# Reading a Helical Interface: Minibinder Mutants Against a Lar-Family Protein

A phenylalanine near the end of a helix gives this site its character. Its broad, greasy ring lies where both long helices of a small binder can reach it, and around it the surface changes quickly: leucines and an isoleucine on one side, a loop with two acidic residues on the other, and an arginine farther off. A binder here has to satisfy oil and charge at once.

The target is a restriction alleviation protein of the Lar family from Cereibacter; the sequence used may be one domain of it. The binder is a minibinder of 71 residues. Both the structures and the binding changes described here are a computational model's predictions, not observations.

Target sequence: MNAGDDLKPCPFCGGTAQWFNFDDDCENAGGSAIECSGCGAASHVEFGRKENLASSWNRRAHLAEAAADVLAERARQISAEGWTPEHDDGHSRGQMATAAGCYILHQSHLGDELEVFWPWEMTWWKPTDRRRDLVKAAALLLAEIERLDRAEARAKTEATHA

Starting binder sequence: GREERRRRIRRMRELIAEGRRLDLTPEDAIQFAALETLFAGVLADPVPDERNERALEVLVRQTEELLARYR

Folding the sequences together gives this model.
């Protein structure tokens, strides 16, 4: 697969990226650019080295390692442990925030007796090193924020029908 | 029973107010926020049992220990 054939979605709106070739009767005749079909964002024009367009278009800002690790842990919770949005919606008493608190406090000498707070079966309690436990806590907080957002969206829909 | 629980809830609220006025280190602020979060969870239980009462006891003690470093 050629790098020039693999265009990532638009970095601004997520829309489909496509090649655009300039007509013979314009200033940029013979040139090409990449453009978004959704929002109109476009690359610079190239005449001879068009593979440079794809690599430039596909370049994305690097996420900080910590943020990337939190997102990966959230994905792992869903894919490997079955903590889907539907499953999470059943935790309406703040259980995910409570579990995050347990991981945070496990890192300190204050962590004695955390089992009285842990909201699920102890088989799910899997502390390791400090950094990993904080990544787990952050992913749990992300899941709780997502649950709150879904609950607010549902309340707005129900208010429209009432 | 109920009187003791009310005293512990009042105590925890006093500790939270105290901690919010302190210039906590970043590490202590994270721990303090976690304790506040656990307290909200203890209060959210509509039918508190022995485990919930024990959790409240632990919260008060641990919050007191955290803030003692600032006295």
């Amino acid at each position: 697969m050629n790098a020039g054939d693999d265009l990532k979605p638009c970095p601004f709106c997520g829309g489909t990226a496509q090649w655009f070739n300039f007509d013979d009767d314009c200033e940029n005749a013979g040139g090409s650019a990449i453009e978004c079909s959704g929002c109109g964002a476009a690359s610079h024009v190239e005449f001879g080295r068009k593979e440079n367009l794809a690599s430039s278009w596909n370049r994305r800002a690097h996420l900080a390692e910590a943020a990337a690790d939190v997102l990966a842990e959230r994905a792992r919770q869903i894919s490997a442990e079955g903590w889907t949005p539907e499953h999470d919606d059943g935790h309406s008493r703040g259980q995910m925030a409570t579990a995050a608190g347990c991981y945070i406090l496990h890192q300190s000498h204050l962590g004695d007796e955390l089992e009285v707070f842990w909201p699920w079966e102890m088989t799910w309690w899997k502390p390791t090193d400090r950094r990993r436990d904080l990544v787990k806590a952050a992913a749990l907080l992300l899941a709780e924020i997502e649950r709150l957002d879904r609950a607010e969206a549902r309340a707005k829909t129900e208010a429209t029908h009432a | 029973g109920r009187e003791e629980r009310r005293r512990r809830i009042r105590r925890m609220r006093e500790l939270i107010a105290e901690g919010r006025r302190l210039d906590l280190t970043p590490e202590d602020a994270i721990q303090f926020a976690a304790l506040e979060t656990l307290f909200a969870g203890v209060l959210a239980d509509p039918v508190p049992d022995e485990r919930n009462e024990r959790a409240l006891e632990v919260l008060v003690r641990q919050t007191e220990e955290l803030l003692a470093r600032y006295r």

The phenylalanine is F117 of the target. In the starting model, L38 and V42 from the binder's second helix and A55, V58 and L59 from its third all rested against it. Q31, A34 and L35 lay along target residues I104 and L105. At the edges, binder E27 paired with target R130, while binder R54 and R61 paired with target E113. Each mutant below was built on the template, meaning the best design so far, and compared with it.

## 1. L38->F with R51->I

In the template, L38 sat in the second helix against target T98, G101, L105 and F117. R51, at the start of the third helix, hydrogen-bonded through its side chain to the backbone of target E115, V116 and W118, and also lay on V116.

The short version for L38->F with R51->I: predicted worse binding, so the template stayed as it was. F38 spread farther, adding C102 and L114, but I51 kept only its contact with V116. Q31 and L35 lost their contacts with L105, and A34 lost I104. The larger ring may have crowded its neighbors, although the loss of R51's polar side chain could equally have mattered.

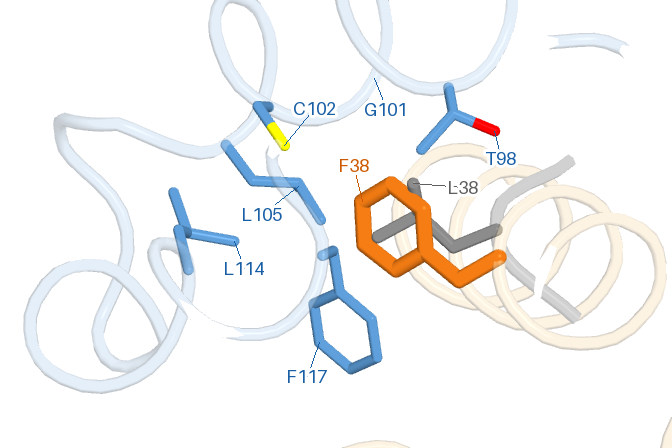
L38->F against target residues T98, G101, C102, L105, L114 and F117 (blue), with the old side chain in gray and the new one in orange. In every panel, a dashed line is a polar contact in that particular model; the text follows the consensus of the predictions, so the two can differ.

## 2. E27->I with I30->V

Both residues belong to the second helix. E27 formed a salt bridge with target R130, and I30 only grazed target I104.

With E27->I and I30->V, this binder was predicted to grip the target far worse, and the template was kept. I27 had no lasting contact with the target, while V30 grazed I104 much as before. Because the contacts at position 30 hardly changed, the lost charge pairing with R130 is the likelier cause, though the mutations were not separated.

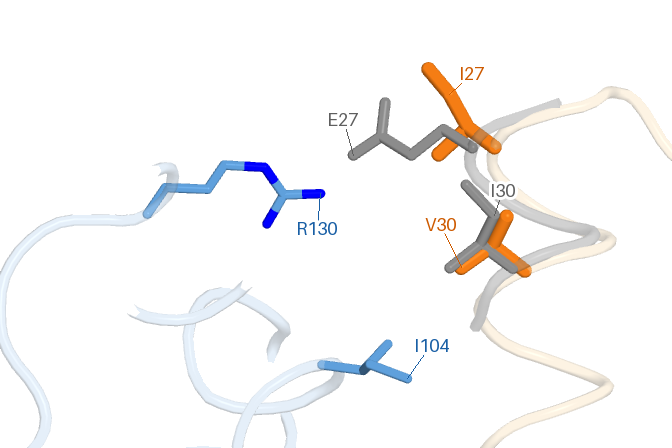
E27->I and I30->V beside target residues I104 and R130.

## 3. V42->A with R54->Q

V42, in the second helix, lay against target F117. R54, in the third, made a salt bridge with target E113.

The V42->A, R54->Q mutant was modelled as a weaker binder than the template, which was retained. A42 was too short to keep a steady contact with F117, and Q54 rested on V116 instead of pairing with E113. The mutant thus gave up both greasy surface and a charge pair, and either loss could explain the result.

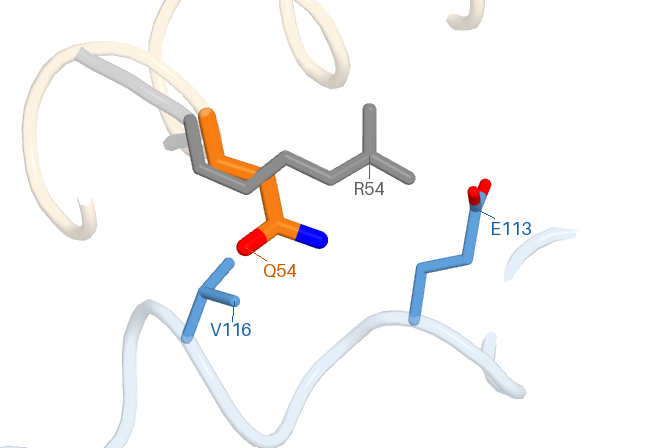
R54->Q near target residues E113 and V116.

## 4. E27->Q with R61->T

Here the mutations fell on two charged residues: E27, paired with target R130, and R61 in the third helix, paired with target E113.

Binding after E27->Q and R61->T was predicted to be much weaker, and the template did not change. Q27 met R130 only marginally, and T61 reached nothing steadily. Glutamine is close to glutamate in size but carries no charge, so the loss of ionic attraction is a reasonable inference. How much each position contributed cannot be told.

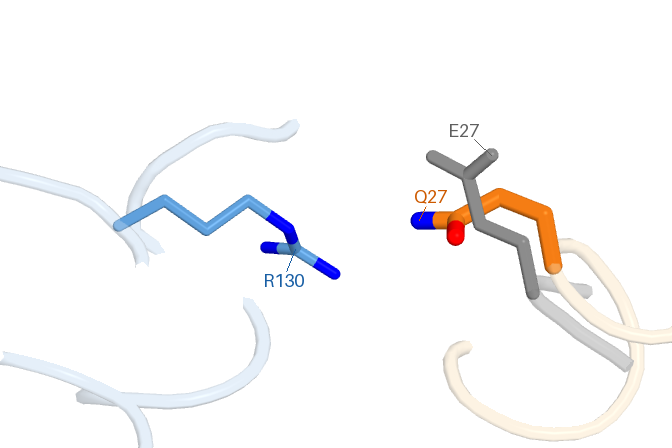
E27->Q facing target residue R130.

## 5. L35->E

This single mutation replaced a leucine of the second helix that lay against target L105.

The short version for L35->E: likely far worse binding, with the template left in place. The model did not settle on a dependable placement for this mutant, so its new contacts cannot be read. A negatively charged side chain is a poor exchange for leucine beside a greasy residue such as L105, which probably accounts for the drop.

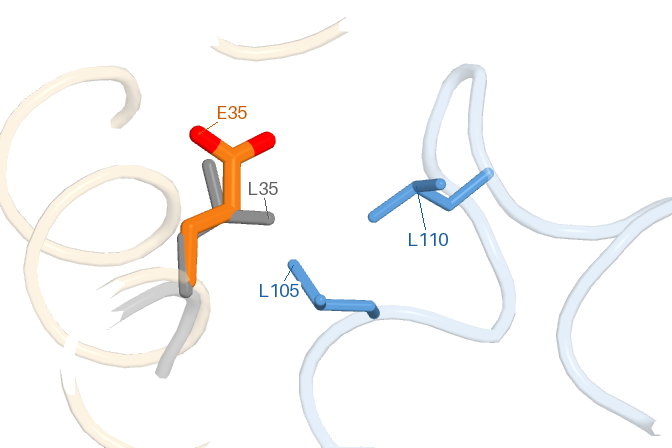
L35->E near target residues L105 and L110.

## 6. L38->V with R61->G

L38 again lay against target T98, G101, L105 and F117, and R61 held its salt bridge with target E113.

With L38->V and R61->G, this binder was expected to grip the target worse, and the template stood. V38 kept G101 and F117 but let go of T98 and L105, and G61, having no side chain, reached nothing. Binder E65 picked up a contact with target L110. The shorter valine probably filled the site less well, but the missing arginine may share the blame.

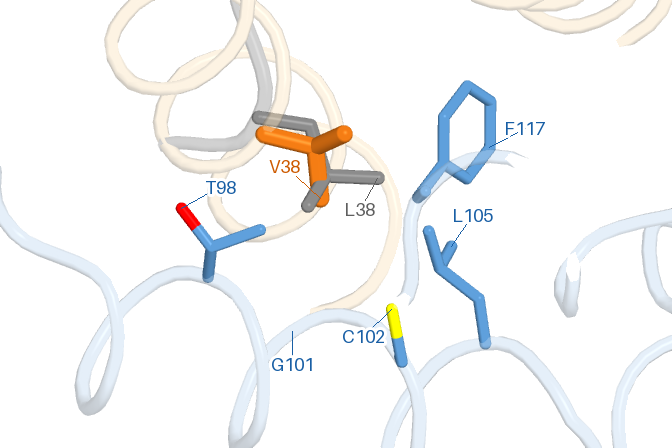
L38->V among target residues T98, G101, C102, L105 and F117.

## 7. Q31->H with V42->I

Q31 and V42 both belong to the second helix. Q31 lay on target L105, and V42 on target F117.

The Q31->H, V42->I mutant was predicted to be a stronger binder than the template, and it became the new template with both mutations carried forward. H31 kept L105 and added S108, I42 stayed on F117, and binder V58 gained V116. Slightly more side-chain surface at both positions may have helped; the pair was never split, so neither takes the credit.

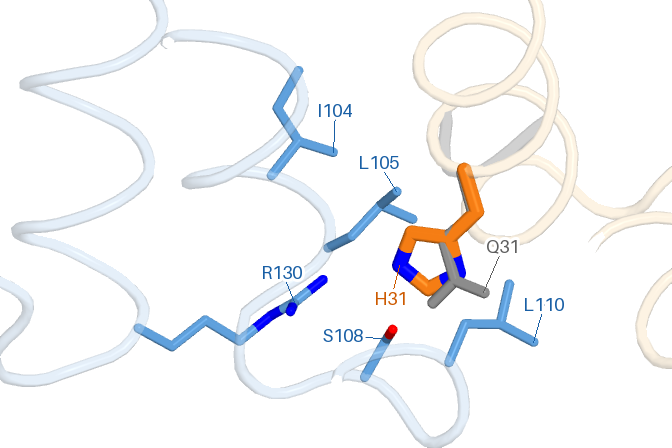
Q31->H near target residues I104, L105, S108, L110 and R130.

## 8. T37->I with E65->L

T37, in the second helix, touched target A97. E65, in the third, lay against target L110.

Binding after T37->I and E65->L was predicted to be stronger, and both mutations passed into the template. I37 kept its contact with A97, while L65 held L110 and added H109. Both changes put a greasier side chain against a largely nonpolar neighbor, which plausibly suits this part of the surface. Their separate shares are unknown.

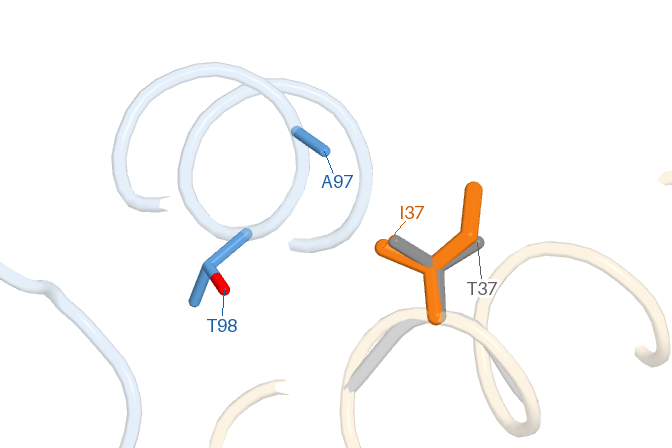
T37->I beside target residues A97 and T98.

## 9. H31->D with D45->N

By now H31 lay on target L105 and S108 and hydrogen-bonded to R130. D45, in the loop after the second helix, had no steady contact with the target.

The short version for H31->D with D45->N: likely worse binding, so H31 and D45 remained in the template. D31 kept L105 but lost both S108 and R130, and N45 merely brushed target R93. Aspartate is shorter than histidine, which may be why it fell short of R130 despite its favorable charge.

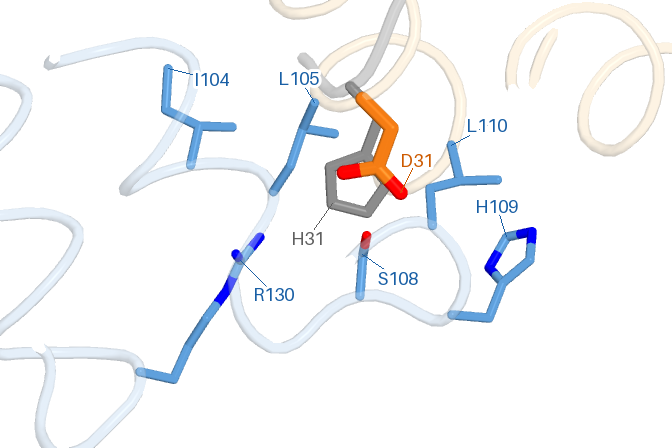
H31->D near target residues I104, L105, S108, H109, L110 and R130.

## 10. V58->H with L66->I

Both residues sit in the third helix. V58 lay against target E113, V116 and F117, and L66 against target L110.

With V58->H and L66->I, this binder was predicted to grip the target far worse, and the template was unchanged. H58 gained a hydrogen bond to E113 but lost V116, and I66 had no steady contact. Elsewhere, H31 lost R130, R54 lost its salt bridge with E113, and Q62 lost its hydrogen bond to the backbone of D112. Polar histidine probably suits this greasy patch less well than valine, but the change at L66 clouds the reading.

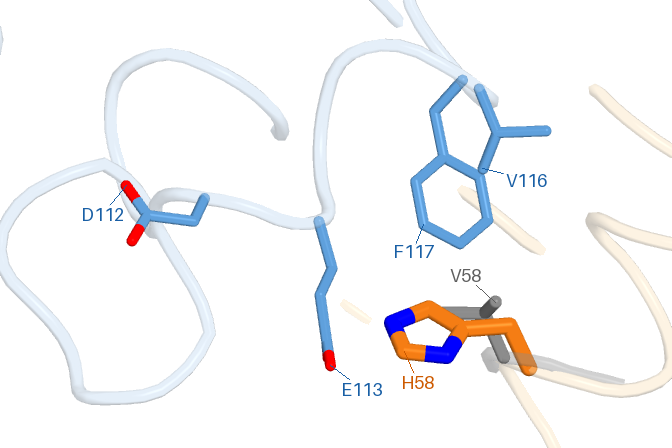
V58->H near target residues D112, E113, V116 and F117.

## 11. R51->W

This time R51 was changed alone. In the template its side chain hydrogen-bonded to the backbone of target E115 and W118 and lay on V116.

The R51->W mutant was modelled as a weaker binder than the template, which kept its arginine. W51 still rested on V116 and hydrogen-bonded to that residue's backbone, but it lost E115 and W118. Tryptophan offers a large aromatic surface but no positive charge, and here that trade seems not to have paid.

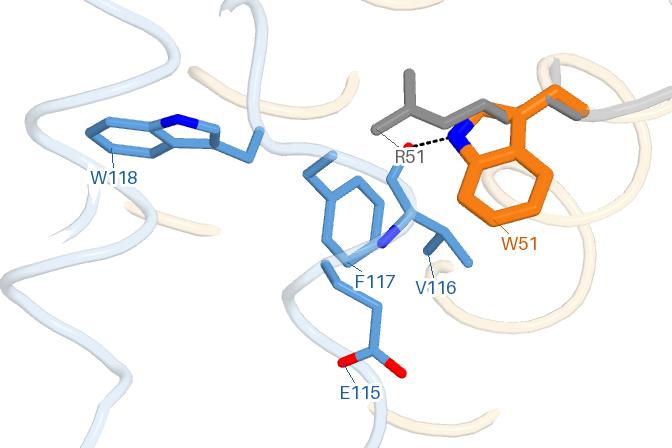
R51->W against target residues E115, V116, F117 and W118.

## 12. Q62->K

Q62, in the third helix, lay on target L110 and hydrogen-bonded through its side chain to the backbone of L110 and D112.

Binding after Q62->K was predicted to be stronger, and K62 joined the template. The lysine kept all of those contacts, reached F117 as well, and formed a salt bridge with D112. L35 lost its contact with L105, evidently at no net cost. As this was the only mutation, the gain belongs to it, and the added positive charge beside an acidic residue is the likely reason.

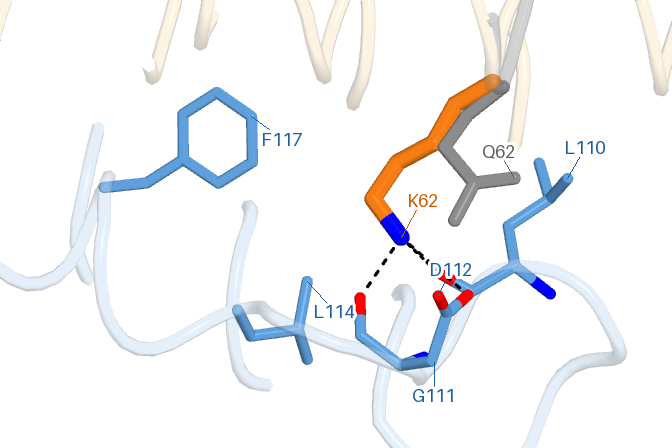
Q62->K among target residues L110, G111, D112, L114 and F117.

## 13. R51->K

R51 was again changed alone, from the same contacts: the backbone of target E115 and W118, and the side chain of V116.

The short version for R51->K: likely no real change in binding. The template kept R51. K51 still lay on V116 and hydrogen-bonded to the backbone of W118, but it lost E115. Lysine preserves the positive charge and a long, flexible chain, which may be enough to offset the missing hydrogen bond.

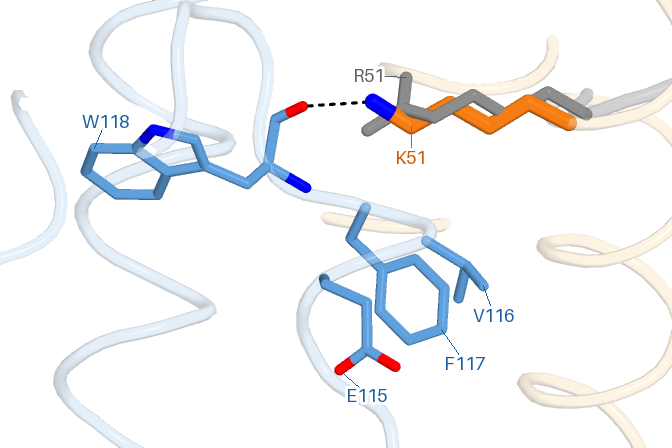
R51->K against target residues E115, V116, F117 and W118.

## 14. A34->F with L66->T

A34, in the second helix, nestled against target I104 and L105. L66, in the third, covered target L110.

With A34->F and L66->T, this binder was predicted to grip the target far worse, and the template held. F34 kept its old contacts and added G101, while T66 only skimmed H109 and L110. L35 gained L110, but H31 lost R130, L38 lost G101 and R51 lost V116. A ring where alanine had been may have pushed the helix out of its best fit; the weakened contact at L66 is an alternative cause.

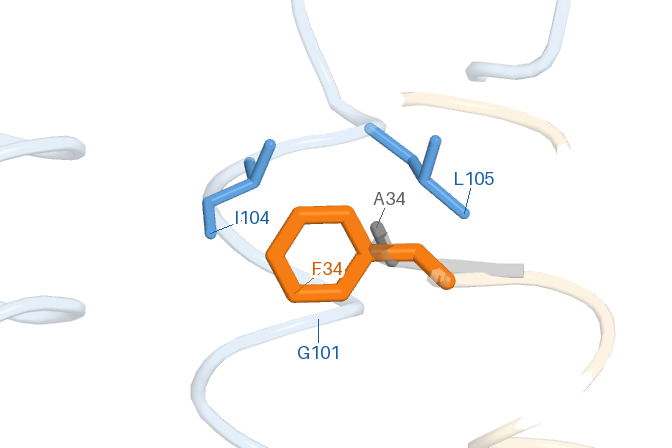
A34->F against target residues G101, I104 and L105.

## 15. I42->L with L59->F

I42, in the second helix, and L59, in the third, both lay against target F117.

The I42->L, L59->F mutant was expected to be a weaker binder than the template, which was kept. L42 and F59 each still rested on F117, so the listed contacts do not explain the loss. A subtle mismatch in side-chain shape is possible, but nothing here shows which position was responsible.

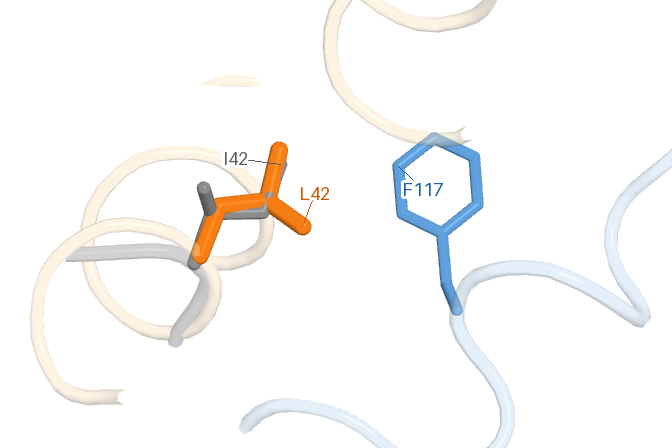
I42->L beside target residue F117.

## 16. A34->L with L59->I

A34 was in its usual place against target I104 and L105, and L59 against target F117.

Binding after A34->L and L59->I was predicted to be much weaker, and the template did not move. Both new side chains kept the old contacts. The damage appeared nearby: H31 lost R130, I37 lost A97 and L38 lost G101. Leucine's extra bulk at position 34 may have disturbed the seating of the second helix, though L59->I cannot be excluded.

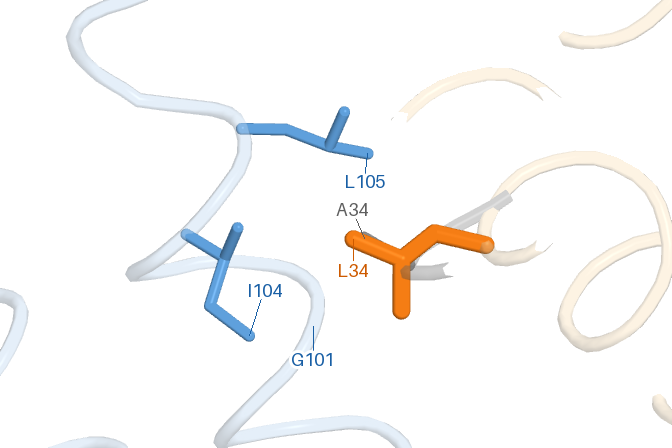
A34->L against target residues G101, I104 and L105.

## 17. K62->V

K62 lay on target L110 and F117, hydrogen-bonded to the backbone of L110 and D112, and formed a salt bridge with D112.

The short version for K62->V: likely far worse binding, and the template kept its lysine. V62 retained only L110, and H31 also lost its hydrogen bond to R130. Valine is short and uncharged, so it can replace neither the salt bridge nor the polar contacts, which is the probable reason for the large drop.

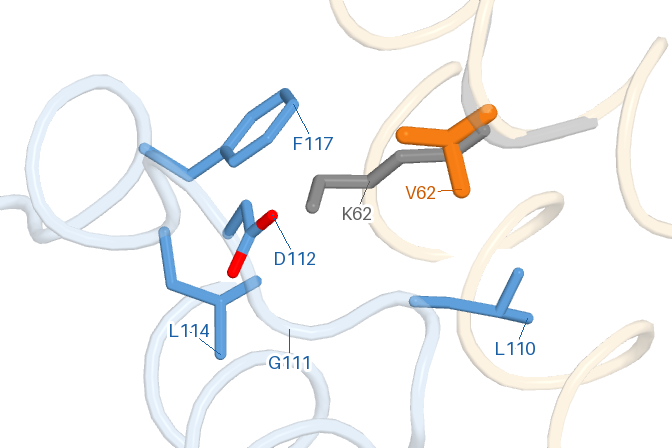
K62->V among target residues L110, G111, D112, L114 and F117.

## The best design

The best design was the template as it stood after Q62->K. It carried Q31->H, V42->I, T37->I, E65->L and Q62->K, and was predicted to bind far better than the starting binder.

Final binder sequence: GREERRRRIRRMRELIAEGRRLDLTPEDAIHFAALEILFAGILADPVPDERNERALEVLVRKTELLLARYR

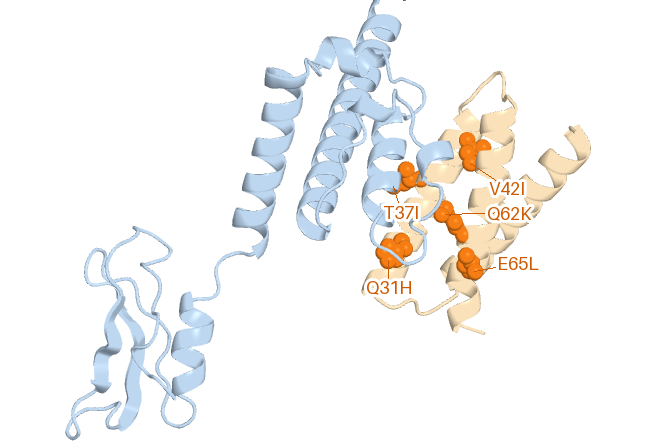
The whole final complex, with the target in pale blue, the binder in pale orange and the side chains that differ from the start as orange spheres.

## What this target wants from a binder

The predictions favor a greasy core around target F117, supplied from both helices. Leucine did best at position 38: the larger phenylalanine and the smaller valine each came with weaker predicted binding, though always beside a second mutation. Isoleucine suited position 42, where alanine and leucine appeared in weaker pairs. Valine at 58 and leucine at 59 are also best left alone, with the same caution about paired changes.

Along target I104 and L105, the predictions favor a small residue at position 34, since both larger replacements sat in much weaker mutants. Position 35 should stay uncharged and greasy; glutamate there, tested alone, was strongly unfavorable. Histidine at 31 can reach target R130, and isoleucine at 37 fits beside A97.

The acidic loop calls for positive charge. Lysine at 62 is the clearest lesson, because it was tested alone in both directions: it improved on glutamine, and replacing it with valine was very costly. Position 51 favors arginine or lysine over tryptophan. Arginines at 54 and 61 pair with E113 or D112, and mutants lacking either were weaker, though never in isolation.

Near target L110, leucines at 65 and 66 look favorable. Glutamate at 27 was worth keeping in the starting design, but its pairing with R130 is no longer among the steady contacts of the final model, so its value there is uncertain.

What to avoid, on these predictions, is bulk at position 34, negative charge against L105, and the loss of positive charge facing D112 and E113.